Mutating a minibinder against a putative gamma-glutamylcyclotransferase

The target is a putative gamma-glutamylcyclotransferase from Methanocella.

Target sequence: MSGISSDVFNVFVYGTLMDRARLNSLIKRIPEMHPAKVSGYRQFYDESVGYQNAERDEGSSIRGVLLSGITAQELRTLDHYEGIGEGLYRRVKVRAFTLDKKSWAEAFMYVKN

Starting binder: MDIEEFVRESAKSKKTAAELEALFDDLFVQYFSYQNGSDNFSAEFLQNRLYDLFFEFAESQGLGKEFAKLMGRE

Modelled complex:
């Protein structure tokens, strides 16, 4: 019997974290990856930070990858990579549609502050 | 079917921006599943290459702005 939560998370990514080599270097494994989209957002290269960013935009959907089975420790590592502690990006909750599985999942997504 | 052959066959009929979006997604899934076993696979590179090809095709049919909007890349 386990008295400790083993919750895992979904993370939708649309930039450098879509890269297998990048993920492996950060969390030391390749998580389950699904091509996916998030509706109600557009993506753009944000010259103010020098990275890809996303913002609300009705009628648009961005494509990326859903990372499934992300542990709490791995999520902290991804947060650090995205500069959460420095206020560069924040996590928002989104609904992602997996294009291969044709199914919806709740996920975190990183957007610029 | 390879990406360039797909584009050639698609050019034989008029498409809507929504049809191009759906076809993009089909190919993104297909190539993702084919390539997502390679150590150096970049889904970002795949997506961007597919987008460039589909946008070029959409432009040729007067659909570039509408397609870019749907794909969140305006």
């Amino acid at each position: 019997m386990s008295g400790i939560s083993s919750d895992v998370f979904n993370v939708f990514v649309y930039g450098t974290l879509m890269d297998r080599a990048r993920l492996n270097s950060l969390i030391k494994r390749i998580p389950e990856m699904h091509p996916a989209k998030v509706s109600g957002y557009r993506q753009f290269y944000d010259e103010s930070v020098g990275y890809q960013n996303a913002e609300r935009d009705e009628g648009s959907s961005i494509r990326g990858v859903l990372l499934s089975g992300i542990t709490a420790q791995e999520l902290r590592t991804l947060d650090h990579y995205e500069g959460i502690g420095e206020g560069l990006y924040r996590r928002v909750k989104v609904r992602a549609f997996t294009l291969d599985k044709k199914s919806w999942a709740e996920a975190f997504m990183y957007v610029k502050n | 079917m390879d990406i360039e052959e797909f584009v050639r066959e698609s050019a034989k009929s008029k498409k809507t921006a929504a049809e191009l979006e759906a076809l993009f997604d089909d190919l993104f899934v297909q190539y993702f599943s084919y390539q997502n076993g390679s150590d150096n696979f970049s889904a970002e590179f795949l997506q961007n290459r597919l987008y460039d090809l589909f946008f070029e095709f959409a432009e040729s049919q007067g659909l570039g702005k509408e397609f870019a909007k749907l794909m969140g890349r305006e």

Every structure here is modeled, and every verdict on binding is a prediction drawn from the modeled interface, not a measurement.

The first mutant carries the binder mutations F32->Y, F41->W and M71->N. F32 rests on target M33, P35 and V65, F41 makes packing and backbone contacts with target R20, and M71 leans on target R63. The calculation strongly disfavors it. Y32 and N71 add hydrogen bonds, but W41 leaves target R20 for M18, and binder S38 also releases R20. Losing this loop anchor may outweigh the gains.

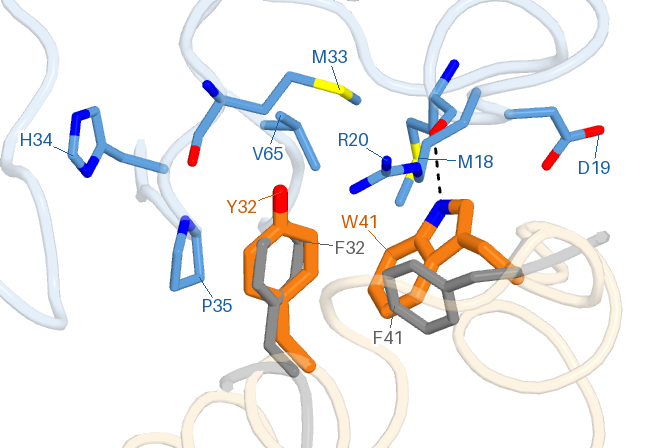
F32->Y and F41->W near target M18, R20, M33 and P35, with old side chains gray, new ones orange and target residues blue. Only one of the repeated predictions is pictured each time, with dashes for its possible hydrogen bonds; the text counts only contacts that most of the models share.

The starting design remains the incumbent, the best so far, and receives F28->H and S38->V. F28 touches target P35, while the S38 backbone hydrogen-bonds to target R20. This pair is strongly disfavored. H28 keeps P35 and reaches target R63, but V38 has no steady contact. A looser loop or a less hydrophobic ring could be responsible.

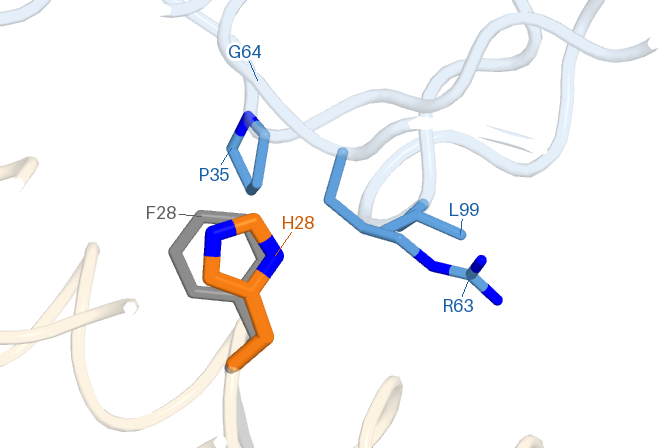
F28->H beside target P35, R63, G64 and L99.

Next come F41->L and L70->I, at residues whose backbones pair with target R20 and S61, respectively. The mutant is disfavored. I70 preserves its bond, whereas L41 and binder S38 both let go of R20, so position 41 is the likelier cause.

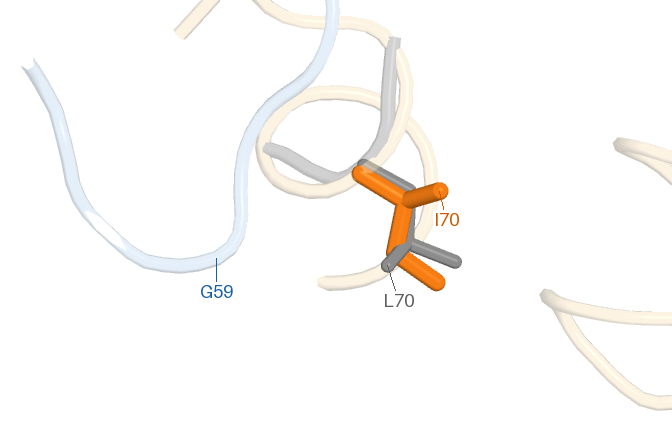
L70->I near target G59.

F41->Q, Q47->S and R73->T change residues that touch, in turn, target R20, M18 with R63, and Q43. The calculation strongly disfavors the combination. Q41 and S47 lack steady contacts, and T73 only grazes Q43. The losses probably add up, though their shares cannot be separated.

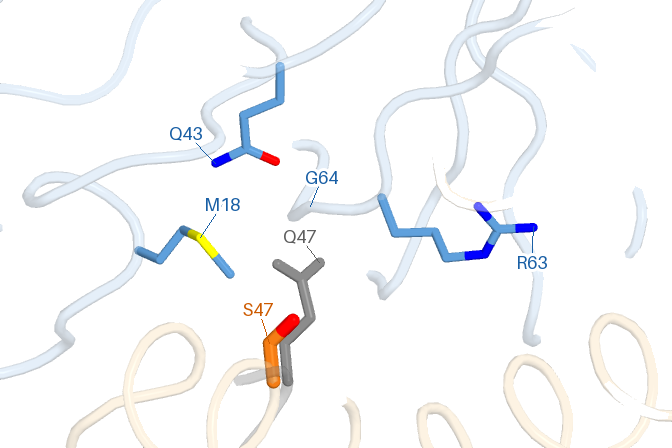
Q47->S with target M18, Q43, R63 and G64.

Among S10->Q, F28->Y and F45->D, only F28 starts in steady contact, against target P35. This mutant is favored, and all three mutations pass into the incumbent. Y28 extends its packing to target R63 and L99 and hydrogen-bonds to the backbone of target G64. Tyrosine plausibly suits this site by keeping the ring while offering a hydroxyl to the strand. Q10 and D45 make no steady contact but could contribute indirectly.

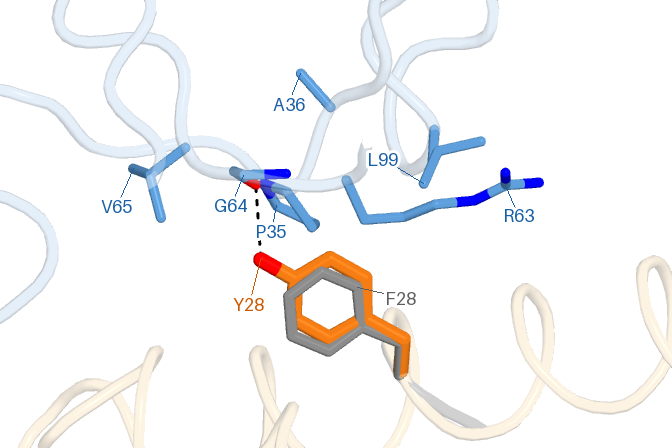
F28->Y among target P35, R63, G64 and L99.

D25->W, F32->W and N36->H follow. D25 forms a salt bridge with target R63, F32 covers target M33 to P35 and V65, and N36 hydrogen-bonds to target R20. The result is strongly disfavored. W32 keeps the same partners and H36 holds R20 through its backbone, but W25 merely packs, and binder E21 also loses its bridge to R63. Depriving that arginine of acidic partners is a likely cost.

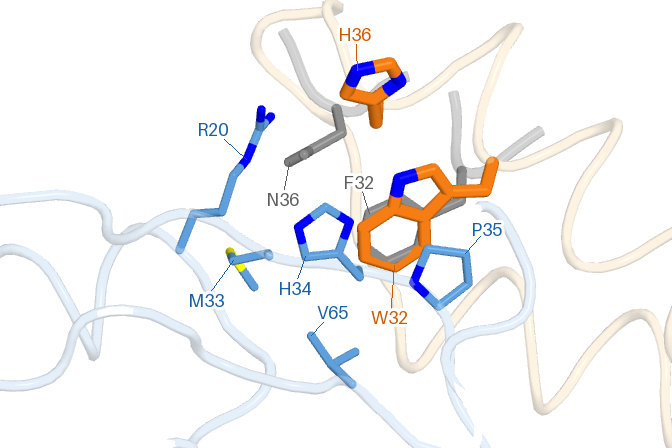
F32->W and N36->H near target R20, M33, P35 and V65.

Another mutant combines D25->Y, F41->E and L70->T, at contacts with target R63, R20 and S61, respectively. The calculation strongly disfavors it and cannot place the binder reliably. No new contacts can be read, though removing both a salt bridge and the loop anchor is a plausible cause.

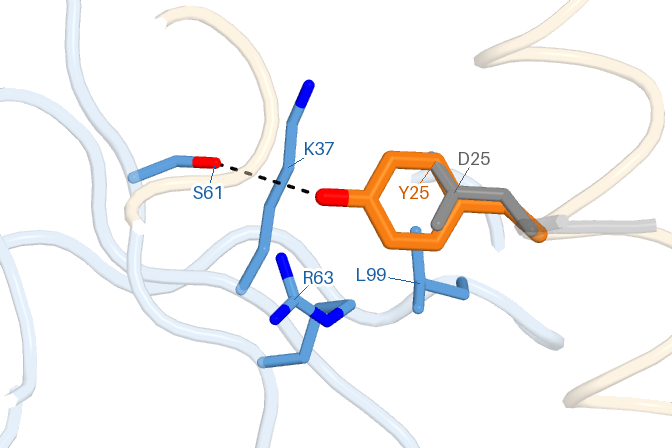
D25->Y with target K37, S61, R63 and L99.

Consider E9->A, N36->K and Q47->A. E9 has no steady partner, N36 bonds to target R20, and Q47 lies against target M18 and R63, bonding to the latter's backbone. The calculation is indifferent, so the incumbent stays. A47 only brushes M18, but the K36 backbone holds R20 and binder A43 gains a backbone bond to M18. Q47 appears dispensable, at least in this company.

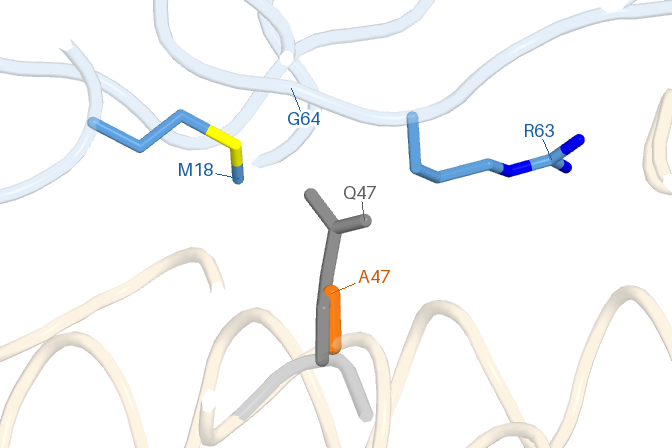
Q47->A beside target M18, R63 and G64.

S38->K, D39->E and Q47->N revisit this region, where S38 bonds to target R20, D39 skims target R20 and A21, and Q47 meets target M18 and R63. The mutant is neither favored nor disfavored and is set aside. K38 and N47 retain the hydrogen bonds and E39 stays peripheral, which probably explains the tie.

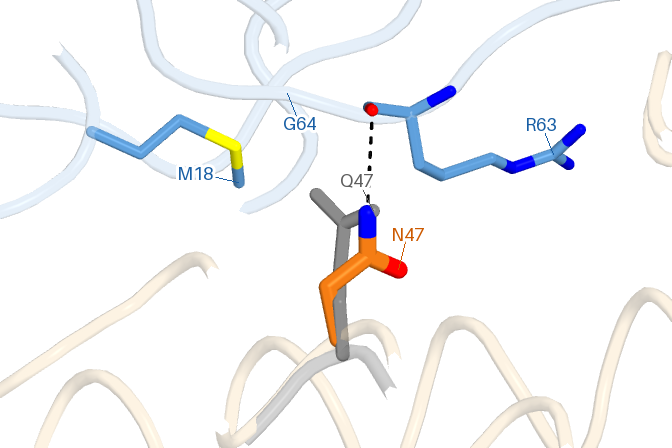
Q47->N beside target M18, R63 and G64.

Q47->W and M71->W enlarge two residues that lie against target R63. Together they are strongly disfavored. Both rings still reach R63, but position 47 loses its hydrogen bond and target M18. Binder F41 also loses its backbone bond to target R20, and binder K69 its salt bridge to target D57, suggesting that the bulk shifts the binder.

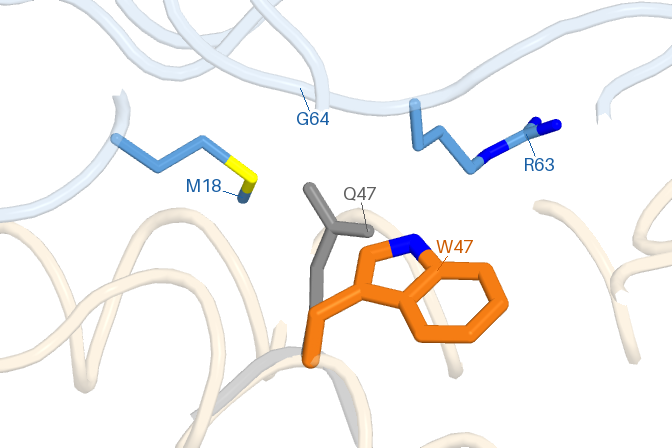
Q47->W beside target M18, R63 and G64.

E21->Y and E74->L replace two acids: E21 bridges to target R63, while E74 sits near the like-charged target D57. The calculation disfavors the pair. Y21 hydrogen-bonds to target K37, S61 and R63, and the L74 backbone to target R42. Neutral hydrogen bonds may be a poor substitute for the charge pair.

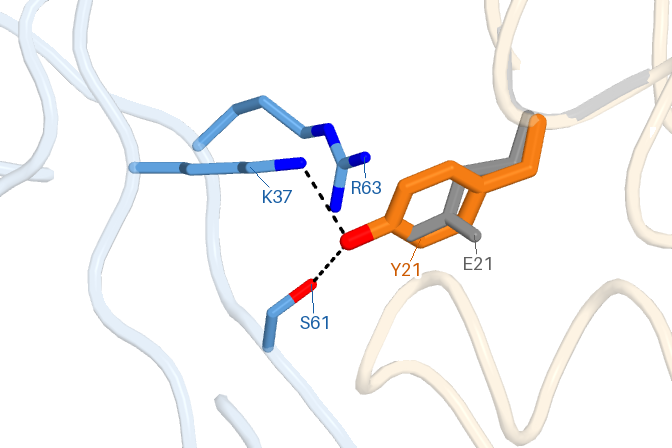
E21->Y near target K37, S61 and R63.

With Y28->W and R73->W, the old tyrosine contacts target P35, R63, G64 and L99, and the arginine hardly reaches target Q43. This mutant is strongly disfavored. W28 keeps the G64 bond and reaches target M18 but leaves L99, and W73 has no steady partner. Binder N36 and F41 lose their bonds to target R20, so the larger ring may displace the loop.

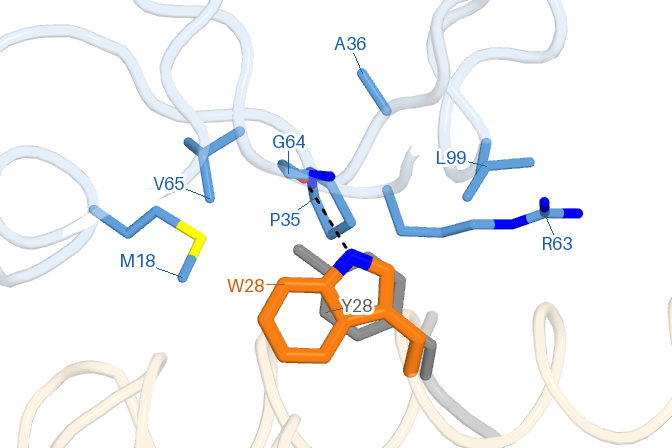
Y28->W among target M18, P35, R63, G64 and L99.

S38->D, D39->Q and E44->K rearrange charges. S38 bonds to target R20, D39 grazes it, and E44 touches target M18 near the acidic D19. The calculation finds little difference, and the incumbent stands. D38 keeps its bond, and Q39 and K44 add backbone bonds to target A21 and D19. Binder N36 loses its bond to R20, perhaps offsetting them.

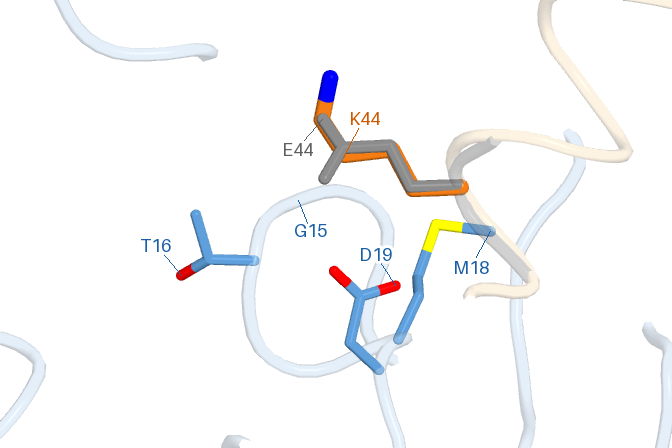
E44->K with target G15, T16, M18 and D19.

N36->Y and S38->D alter hydrogen-bond partners of target R20, and E74->S removes the acid near target D57. The outcome is neutral, and nothing is carried forward. Y36 and D38 hold R20 through their backbones, which may explain the tolerance. New contacts from Y36 to target I30, P31 and M33, and from S74 to target R42, bring no evident benefit.

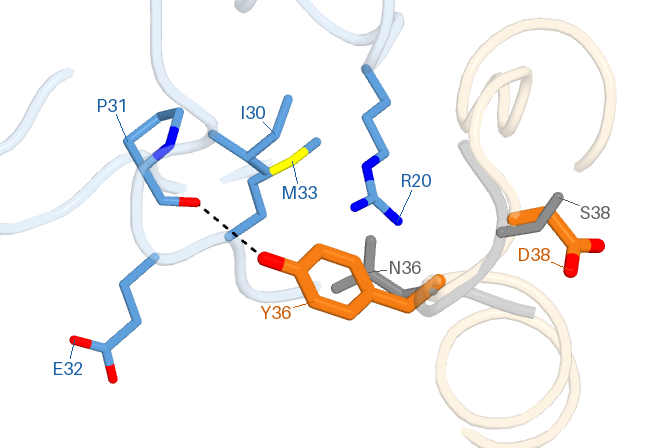
N36->Y and S38->D near target R20, I30, P31 and M33.

In F6->D and G37->N, the phenylalanine has no steady target contact and the glycine only brushes target R20. The calculation favors this mutant, which becomes the incumbent. Neither new residue engages the target further, yet binder D25 gains a salt bridge to target K37, A43 a backbone bond to target M18, and E44 packing against target G15. The effect seems indirect, and the contacts do not reveal which mutation causes it.

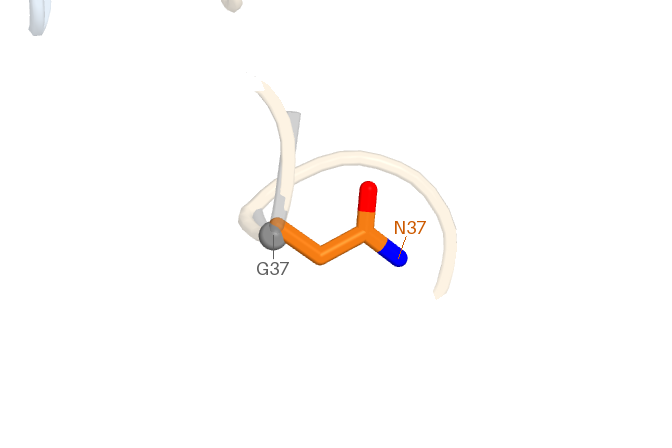
G37->N, with no target residue near enough to draw.

S42->Y, E44->V and Q47->W come next. S42 hydrogen-bonds to target D19, E44 touches target G15 and M18, and Q47 spans target M18 and R63. The set is disfavored. Y42 lies against target T16, M18 and D19 without the hydrogen bond, V44 keeps its packing, and W47 touches only R63. Trading polar bonds for bulk is the likely cost.

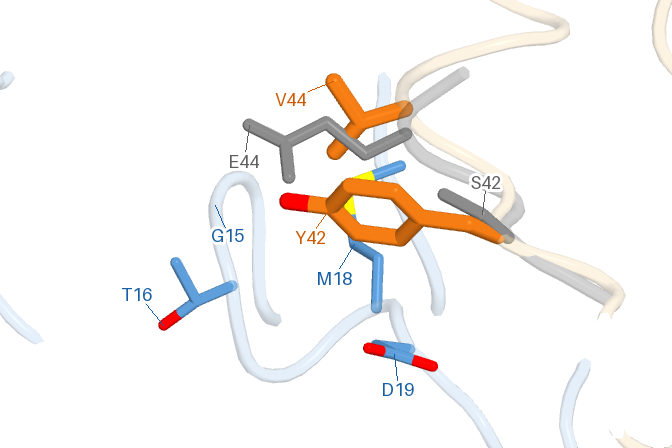
E44->V and S42->Y near target G15, T16, M18 and D19.

F32->P and E74->R change the ring on target M33, H34, P35 and V65 and a terminal residue that skims target R42. The calculation disfavors them. P32 loses that patch, R74 makes only glancing contact, and binder S38 and F41 release target R20. Besides removing the aromatic ring, proline may distort the helix leading into the loop.

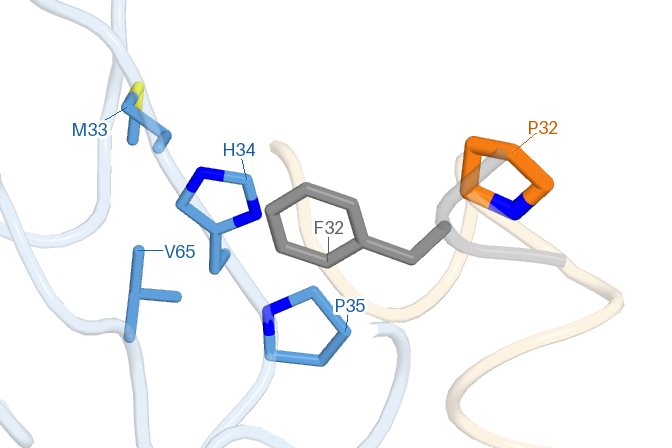
F32->P facing target M33, H34, P35 and V65.

D25->W and S42->K replace the acid bridging target K37 and R63 and the serine bonded to target D19. The mutant is strongly disfavored. No trustworthy binding geometry emerges, so the reason is uncertain, but every mutant with an aromatic residue at 25 fares this badly, pointing to lost charge or added bulk.

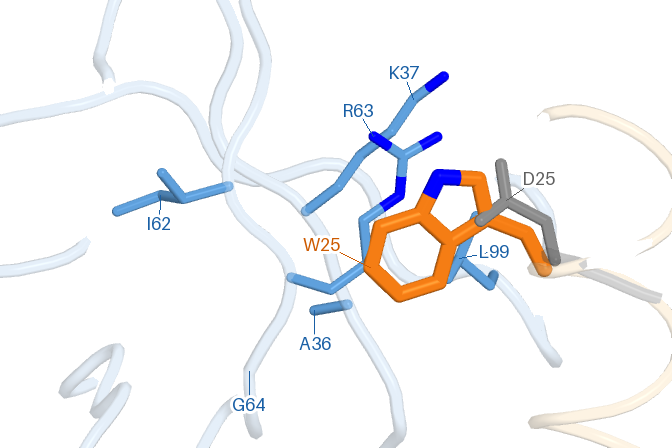
D25->W, overlaid on the incumbent's pose, near target K37, R63 and L99.

The best design overall carries F6->D, S10->Q, F28->Y, G37->N and F45->D, and the calculation strongly favors it over the start, with a confidently predicted interface.

Final binder: MDIEEDVREQAKSKKTAAELEALFDDLYVQYFSYQNNSDNFSAEDLQNRLYDLFFEFAESQGLGKEFAKLMGRE

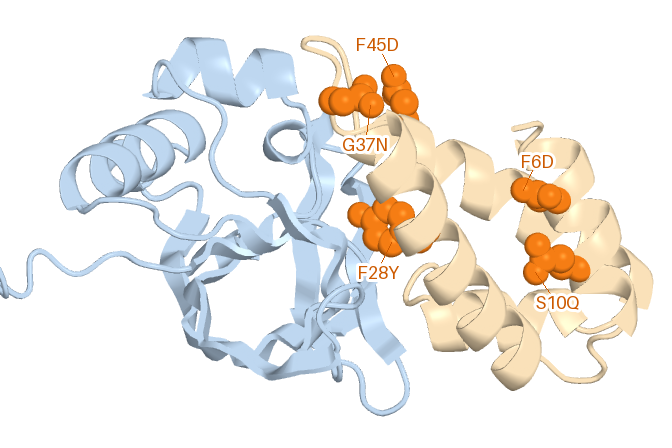
The final complex, with the target pale blue, the binder pale orange and mutated side chains as orange spheres.

The predictions favor a binder whose second helix offers acids at 21 and 25 to target R63 and K37, tyrosine at 28 to the target G64 backbone, and phenylalanine at 32 to the hydrophobic patch around target P35. They also favor keeping F41 against target R20 and a small hydrogen-bonding residue at 42 beside target D19, while binder residues 69 to 72 attach largely through their backbones. Binder positions 36, 38 and 39 tolerate several polar replacements, and 47 accepts alanine or asparagine. Both favored mutants swap a noncontacting phenylalanine for aspartate, a suggestive but unisolated pattern.

The predictions argue against aromatics at 21 or 25, tryptophan at 28 or 47, proline at 32, and changes that pull the loop off target R20. Because the mutations always arrive in groups, each of these preferences remains an inference.